A binder to this site on the GCN5-like N-acetyltransferase from Methylococcaceae faces a mixed chemical problem. Exposed aromatic and aliphatic side chains lie near lysine and arginine, so the binder has to cover greasy surface while supplying partners for positive charges. The binder here was a 115-residue nanobody. Nothing was measured at the bench: all structures and effects on binding were a model's predictions.

Target sequence: MTTEIRALQPDDFAAVDALWSFMKGVVLREDDTLESFSRFLERNPDCCYGAWQGRDLLVGAIMAGHDGRRGYLYHLAVKPRFRRQGIGRQMVDKSLSAMQAQGINKFHAYVKRRNVTASLFWKNMGWNLRSDICIYSSLNI

Starting nanobody: QVQLQESGGGLVQAGGSLRLSCAVSGIPLRILDVYWYRQAPGKQRELVAIIDTNGATFYADSAKGRFTISRDNTKNTVYLQMDNLKPEDTAVYYCNAERDRDSYWGQGTQVTVSS

The predicted pose of the binder on its target:
Amino acid sequence: MTTEIRALQPDDFAAVDALWSFMKGVVLREDDTLESFSRFLERNPDCCYGAWQGRDLLVGAIMAGHDGRRGYLYHLAVKPRFRRQGIGRQMVDKSLSAMQAQGINKFHAYVKRRNVTASLFWKNMGWNLRSDICIYSSLNI
Amino acid sequence: QVQLQESGGGLVQAGGSLRLSCAVSGIPLRILDVYWYRQAPGKQRELVAIIDTNGATFYADSAKGRFTISRDNTKNTVYLQMDNLKPEDTAVYYCNAERDRDSYWGQGTQVTVSS
Repeated sequence: MTTEIRALQPDDFAAVDALWSFMKGVVLREDDTLESFSRFLERNPDCCYGAWQGRDLLVGAIMAGHDGRRGYLYHLAVKPRFRRQGIGRQMVDKSLSAMQAQGINKFHAYVKRRNVTASLFWKNMGWNLRSDICIYSSLNI
Repeated sequence: QVQLQESGGGLVQAGGSLRLSCAVSGIPLRILDVYWYRQAPGKQRELVAIIDTNGATFYADSAKGRFTISRDNTKNTVYLQMDNLKPEDTAVYYCNAERDRDSYWGQGTQVTVSS
């Protein structure tokens, strides 16, 4: 019954990939490789967290990082069976604390418009929806 | 249509072994987390073991060291090997499979351990 929140390591990639594939609505595709995962962790030490049942069972994860000015949280997932136990909040709080220790005090999360569950989570965390900006994306294949 | 069908239950003497099977049809096992639960008469249903899509496992304290959960994605089947059975293991055993918010239950298989 004990859930442990700990920083993700490169060796956790298989578990993280499986978790995100298990979760409908988490979009991980072309650039979700062991190499890119490891590079992200190296650049963002102590910012990404997993939630574990016992030693081996990953039930939640978050990726987080910053650009020196703003922090960003990605791919927050908690398996439905393990929700409403504060796991998501605990992972977010650890990620924010790590980035705040590096001088980052403003944070963003990207949420698809139709993802009601994620939207409610961030609203309940006290985060504000920004309606005054848009995101433009480019693909360089 | 997704269906889960347990098998392998029965009557066994204390100290014996059984292997339960949970055959999954209508959905690939490889995308499912699978749970074994049990329910003894007059008691609440309790978790026994978990195996996730990656093959990682978790065991309740009552099962740890005696039970082994495994999966065979090519046969679309999950197994629960139960060794050193005790009378307190007597229960109906259910498999439960999940993907995100979708949840599927089997009908259960009776395990009876005589003293």

In the starting model, the nanobody's Tyr35, Tyr37, Asn96 and Glu98 surrounded target Arg81. CDR1 met target Phe22 and Lys79, CDR2 covered target Leu57, and CDR3 reached target Lys24. Each round began from the best design so far.

## Round 1: positions 33, 52 and 99

Asp33→Val, Asp52→Phe and Arg99→Tyr were predicted to weaken binding greatly. Asp33 in CDR1 had rested on target Phe22 and formed a salt bridge with target Lys79. Asp52 in CDR2 had touched target Leu57, and Arg99 in CDR3 target Phe22 and Lys24. The variant could not be placed reliably, possibly in part because valine cannot pair with lysine.

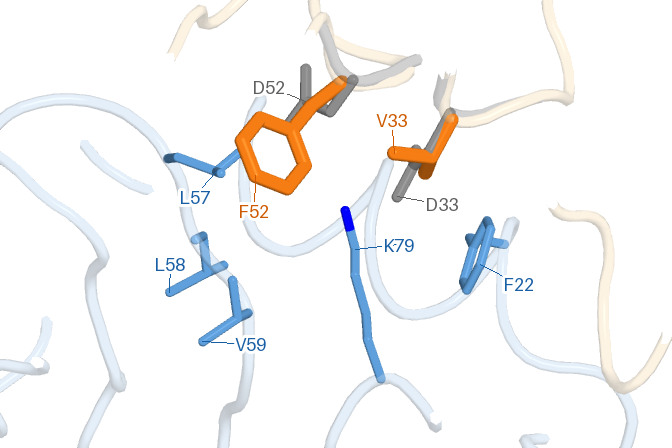
Asp52→Phe and Asp33→Val overlaid on the earlier pose, with old side chains gray, new ones orange, and target residues including Phe22, Leu57 and Lys79 blue. In every panel, a dashed line is a polar contact in that particular model; the text counts only contacts that most of the models share.

## Round 2: positions 35, 58 and 101

A much weaker binder was expected from Tyr35→Leu, Phe58→Asp and Arg101→Ser. Tyr35 had hydrogen-bonded to target Arg81, Phe58 in CDR2 had covered target Gln53, Gly54 and Leu57, and Arg101 in CDR3 had met target Pro80 and Thr117. No dependable pose emerged. Losing the tyrosine hydroxyl and putting a charge beside a leucine could both have contributed.

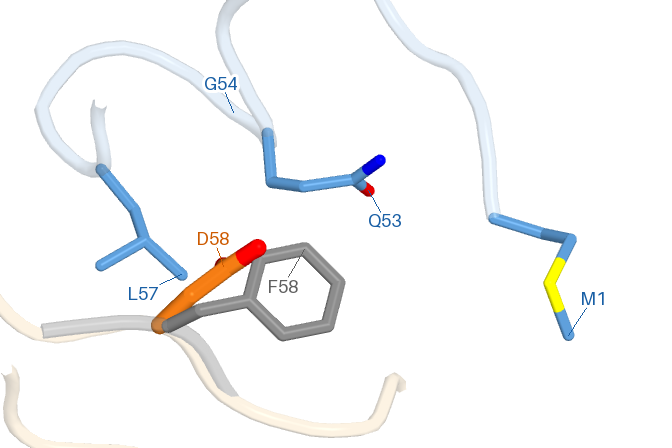
Phe58→Asp overlaid on the earlier pose, near target Gln53, Gly54 and Leu57.

## Round 3: positions 35, 99 and 100

Tyr35→Trp, Arg99→Trp and Asp100→Ala were predicted to be very harmful. Tyr35 had leaned on target Arg81, while Arg99 and Asp100 had both touched target Lys24. Two bulky indoles may have been hard to accommodate, though the new contacts were too uncertain to tell.

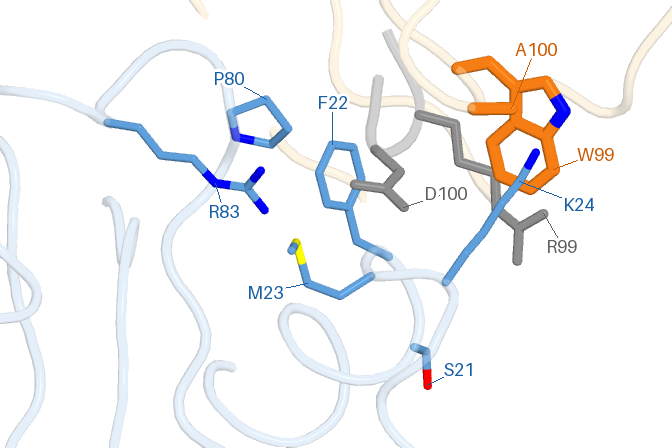
Asp100→Ala and Arg99→Trp on the earlier pose, with target Phe22, Met23 and Lys24.

## Round 4: positions 54, 98 and 101

With Asn54→Asp, Glu98→Asp and Arg101→Tyr, predicted binding weakened sharply. Asn54 in CDR2 had lain against the target's helical Ala14 and Ala18, and Glu98 in CDR3 had formed a salt bridge with target Arg81. The model found no convincing arrangement. The shorter acid at 98 may have fallen short of the arginine, and alanines offer no partner for a charge at 54.

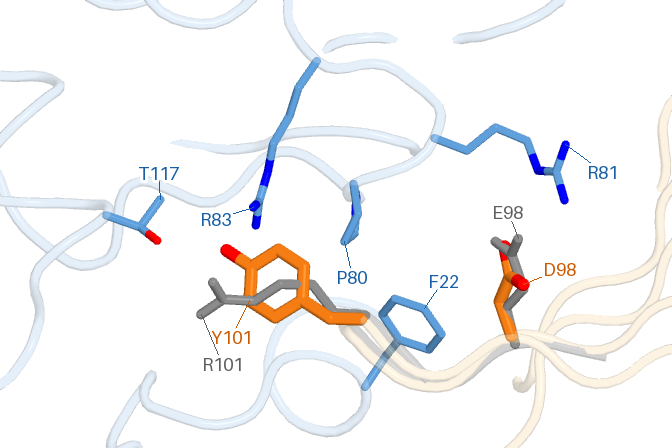
Arg101→Tyr and Glu98→Asp on the earlier pose, with target Pro80, Arg81 and Thr117.

## Round 5: positions 96, 99 and 101

The CDR3 substitutions Asn96→Phe, Arg99→Glu and Arg101→Glu were predicted to be harmful. Arg101 had sat close to the like charge of target Arg83, so an acid might have suited that spot. However, phenylalanine could not reproduce the hydrogen bond from Asn96 to target Arg81. Without a trustworthy pose, the cause stayed open.

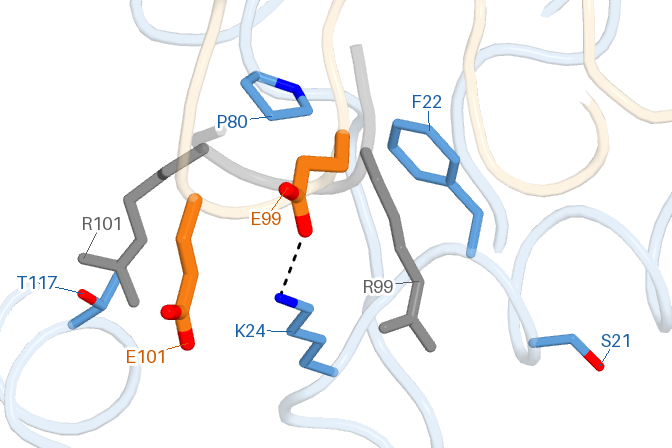
Arg101→Glu and Arg99→Glu with target Phe22, Lys24, Pro80 and Thr117.

## Round 6: position 102

Asp102→Glu was predicted to be harmless but brought no gain, and it was not kept. Asp102 in CDR3 had formed a salt bridge with target Lys24, whereas the longer glutamate made no lasting contact. That bridge therefore seemed to contribute little, as is common for ion pairs exposed to water.

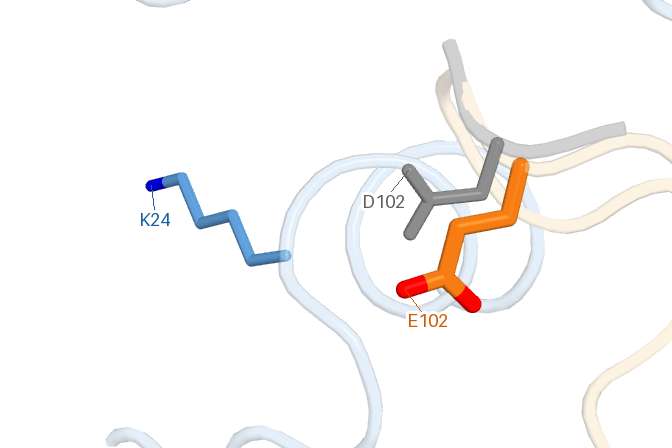
Asp102→Glu with target Lys24.

## Round 7: positions 58, 100 and 101

The variant carrying Phe58→Ala, Asp100→Glu and Arg101→Asp was expected to be a far weaker binder. It gave up the ring over target Leu57 and the arginine that had hydrogen-bonded to target Thr117, and its placement was uncertain. Extra negative charge near target Lys24 and Arg83 apparently did not compensate.

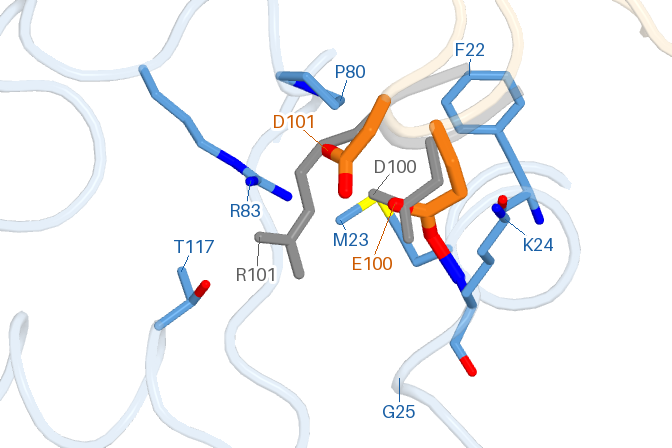
Asp100→Glu and Arg101→Asp with target Lys24, Pro80, Arg83 and Thr117.

## Round 8: positions 35, 54 and 101

Together, Tyr35→Trp, Asn54→Gln and Arg101→Leu were predicted to weaken binding severely. The original residues had engaged target Arg81, the target's helical alanines and target Pro80, respectively, and no replacement contacts could be assigned. Tryptophan may have disturbed the fit around the arginine, but, as in round 3, it was not tested alone.

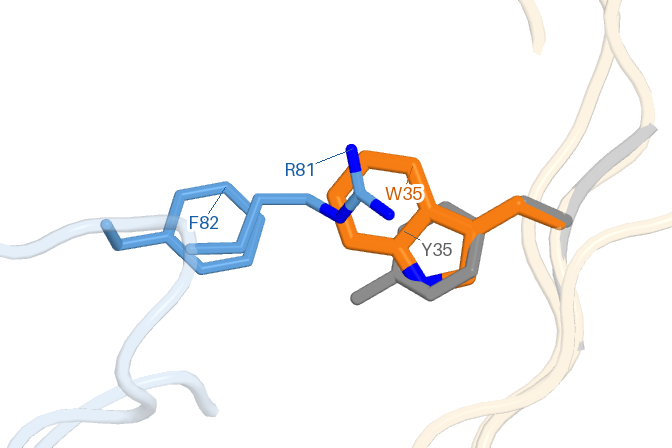
Tyr35→Trp on the earlier pose, beside target Arg81 and Phe82.

## Round 9: positions 33, 57 and 58

Asp33→Leu, Thr57→Ile and Phe58→Leu were predicted to be highly harmful. Thr57 in CDR2 had only grazed target Asp56 and Leu57, so the likelier costs were the acid facing target Lys79 and the broad aromatic face at 58. The modelled complex was too doubtful to confirm this.

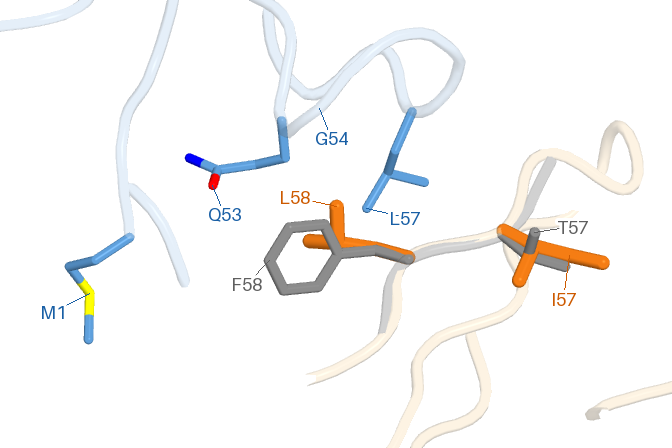
Phe58→Leu and Thr57→Ile on the earlier pose, with target Gln53, Gly54 and Leu57.

## Round 10: positions 52, 56 and 58

Predicted binding was much weaker after Asp52→Asn, Ala56→Phe and Phe58→Ser. All three CDR2 residues had touched target Leu57, with Ala56 also against target Asp56. No clear pose remained. A ring in place of a methyl group may have crowded this patch.

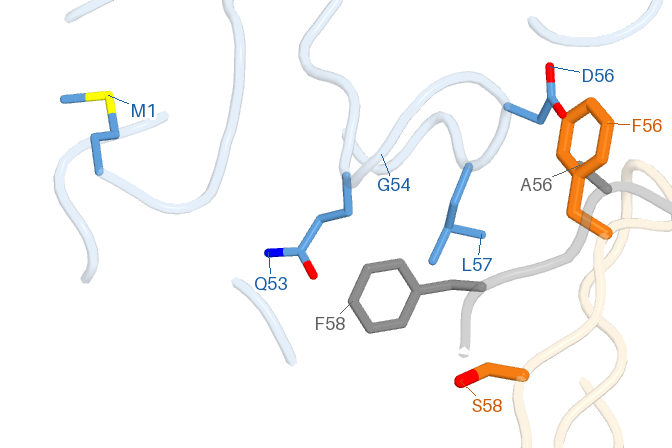
Ala56→Phe and Phe58→Ser with target Gln53, Asp56 and Leu57.

## Round 11: position 100

Asp100→Ser was predicted to strengthen binding greatly, and this became the best design so far. The aspartate had lain against target Lys24, while serine only brushed target Phe22 and Pro80. Arg101 also lost its contact with target Pro80, and Asp102 its bridge to target Lys24. These contacts did not explain the gain, although a small neutral residue may have let CDR3 settle more comfortably.

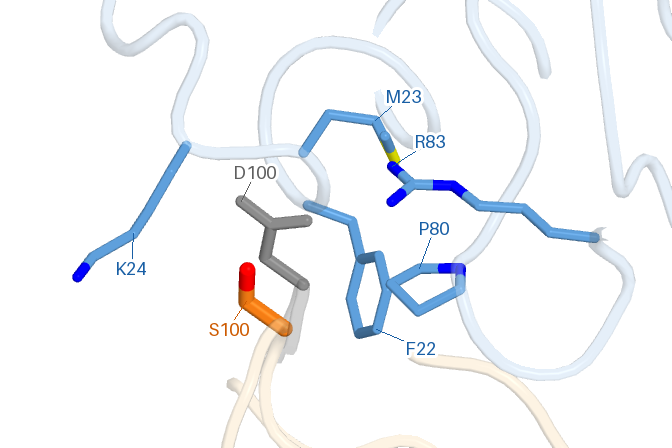
Asp100→Ser with target Phe22, Lys24 and Pro80.

## Round 12: positions 33, 58 and 103

Added to the Ser100 design, Asp33→Ile, Phe58→Gln and Ser103→Trp were expected to give a much weaker binder. Phe58 had by now also reached target Met1, while Ser103 in CDR3 had only skimmed target Arg81. The variant had no reliable placement. Removing the acid paired with target Lys79, losing the ring or crowding the arginine could each have mattered.

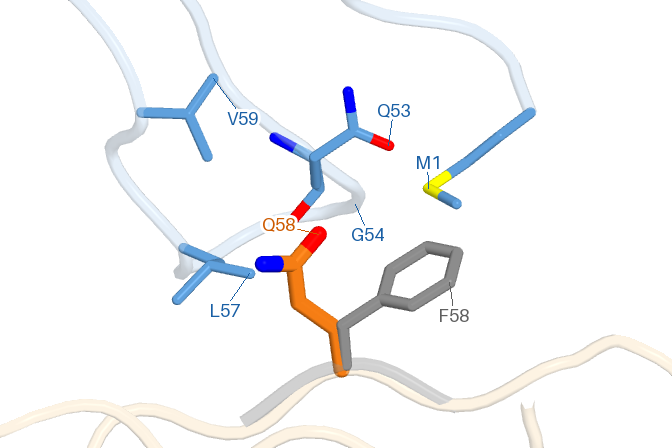
Phe58→Gln on the earlier pose, with target Met1, Gln53 and Leu57.

## Round 13: position 58

Phe58→Ser alone was predicted to be very harmful. Serine still touched target Gln53 and Leu57 but lost the ring's contacts with target Met1 and Gly54. The nanobody's Ile50 picked up target Met1, apparently too little to replace the lost nonpolar cover.

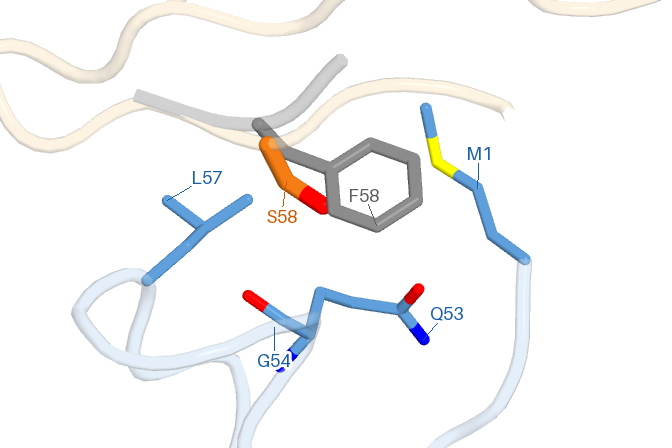
Phe58→Ser with target Met1, Gln53, Gly54 and Leu57.

## Round 14: positions 33, 56 and 58

Asp33→Trp, Ala56→Met and Phe58→Glu were predicted to weaken binding substantially. The set removed the salt bridge from Asp33 to target Lys79 and introduced both bulk and charge at positions that had faced target Leu57. Any of these might have been responsible, and the new geometry was unresolved.

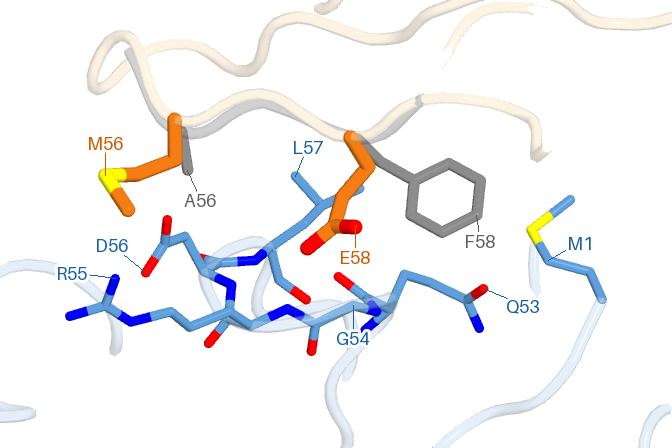
Phe58→Glu and Ala56→Met on the earlier pose, with target Met1, Asp56 and Leu57.

## Round 15: position 54

A weaker binder was expected from Asn54→Leu. Asparagine had touched only target Ala18 in the best design so far, and leucine added target Ala14 and Ala15. However, Asp52 lost a salt bridge it had by then formed with target Lys79. The wider hydrophobic contact seemed not to repay that loss.

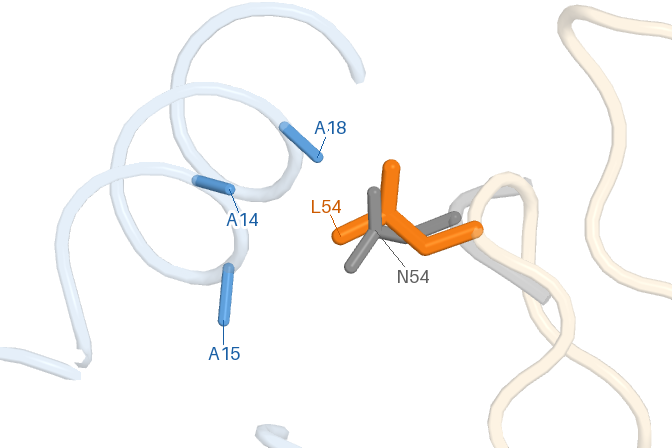
Asn54→Leu with target Ala14, Ala15 and Ala18.

## Round 16: positions 55, 58 and 100

Gly55→Ser, Phe58→Ser and Ser100→Pro were predicted to be helpful, and all three were carried forward. Where Ser100 had made only glancing contact, proline sat against target Phe22 and Met23. Ser58 touched target Met1, Gln53 and Leu57 but no longer Gly54, and Ile50 gained target Met1. Position 55 in CDR2 had no persistent target contact before or after.

Since Phe58→Ser alone had been predicted to be very harmful, its companions presumably offset it. Proline could have done so by stiffening CDR3 and offering a nonpolar ring to nonpolar neighbours, but an effect of Ser55 on loop shape could not be excluded.

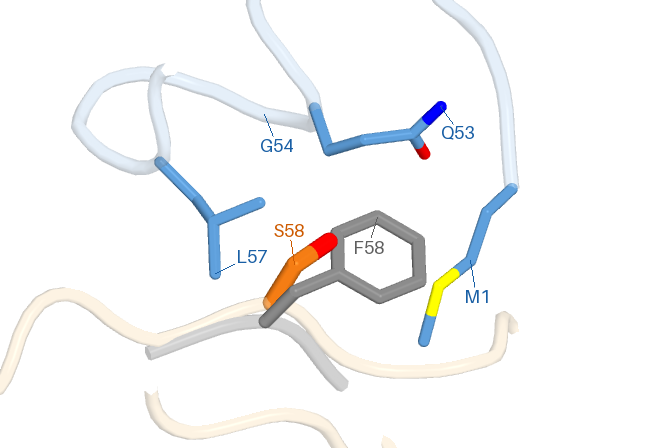
Phe58→Ser beside target Met1, Gln53, Gly54 and Leu57.

## Round 17: position 33

Asp33→Glu was predicted to weaken binding, so aspartate stayed. Glutamate preserved the contact with target Phe22 and the salt bridge to target Lys79, and additionally lay against that lysine. The contacts gave no explanation, though the longer, more flexible side chain may have cost more to hold in place.

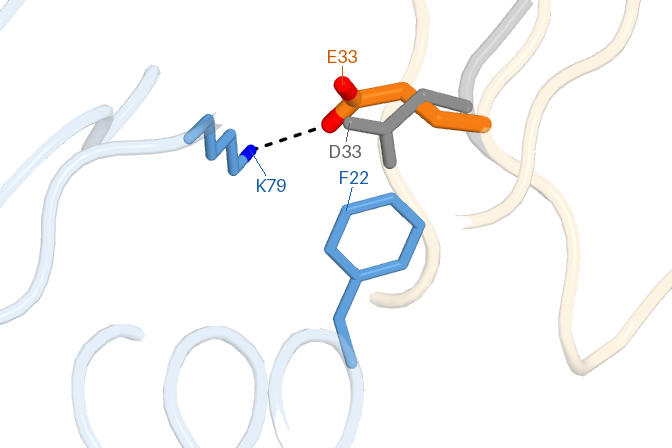
Asp33→Glu with target Phe22 and Lys79.

## The resulting design and the site's preferences

The best design overall came from round 16 and differed from the start by Gly55→Ser, Phe58→Ser and Asp100→Pro. It was expected to be a far stronger binder than the starting nanobody, with moderate confidence in its modelled interface.

Final nanobody: QVQLQESGGGLVQAGGSLRLSCAVSGIPLRILDVYWYRQAPGKQRELVAIIDTNSATSYADSAKGRFTISRDNTKNTVYLQMDNLKPEDTAVYYCNAERPRDSYWGQGTQVTVSS

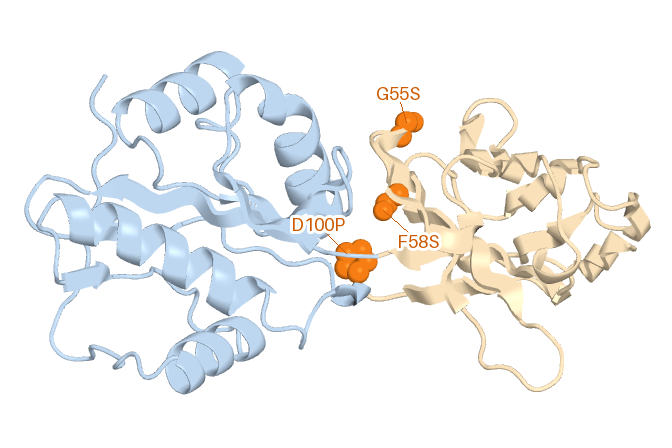
The final complex, with the target pale blue, the nanobody pale orange and the side chains that differ from the start as orange spheres.

The predictions favored keeping polar partners for two of the target's positive charges. Target Lys79 paired with Asp33 and Asp52, with aspartate preferred to glutamate at 33. Target Arg81 was held by the Tyr35 ring, hydrogen bonds from Tyr37 and Asn96, and a salt bridge from Glu98, although none of these was tested singly. The bridge to target Lys24 appeared dispensable.

At position 100, near target Phe22 and Met23, the predictions favored a compact neutral residue: serine, or proline in the final combination. Alanine there had not rescued round 3. Ile50, Asp52, Ala56 and residue 58 covered target Leu57, while framework Leu47 joined in against target Met1. Phenylalanine was preferred to serine at 58 in the direct comparison, and serine was accepted only alongside Ser55 and Pro100.

The predictions argued against trading a salt bridge to target Lys79 for more hydrophobic contact at 54, and against replacing several established contacts at once, whether with bulky rings or added charges.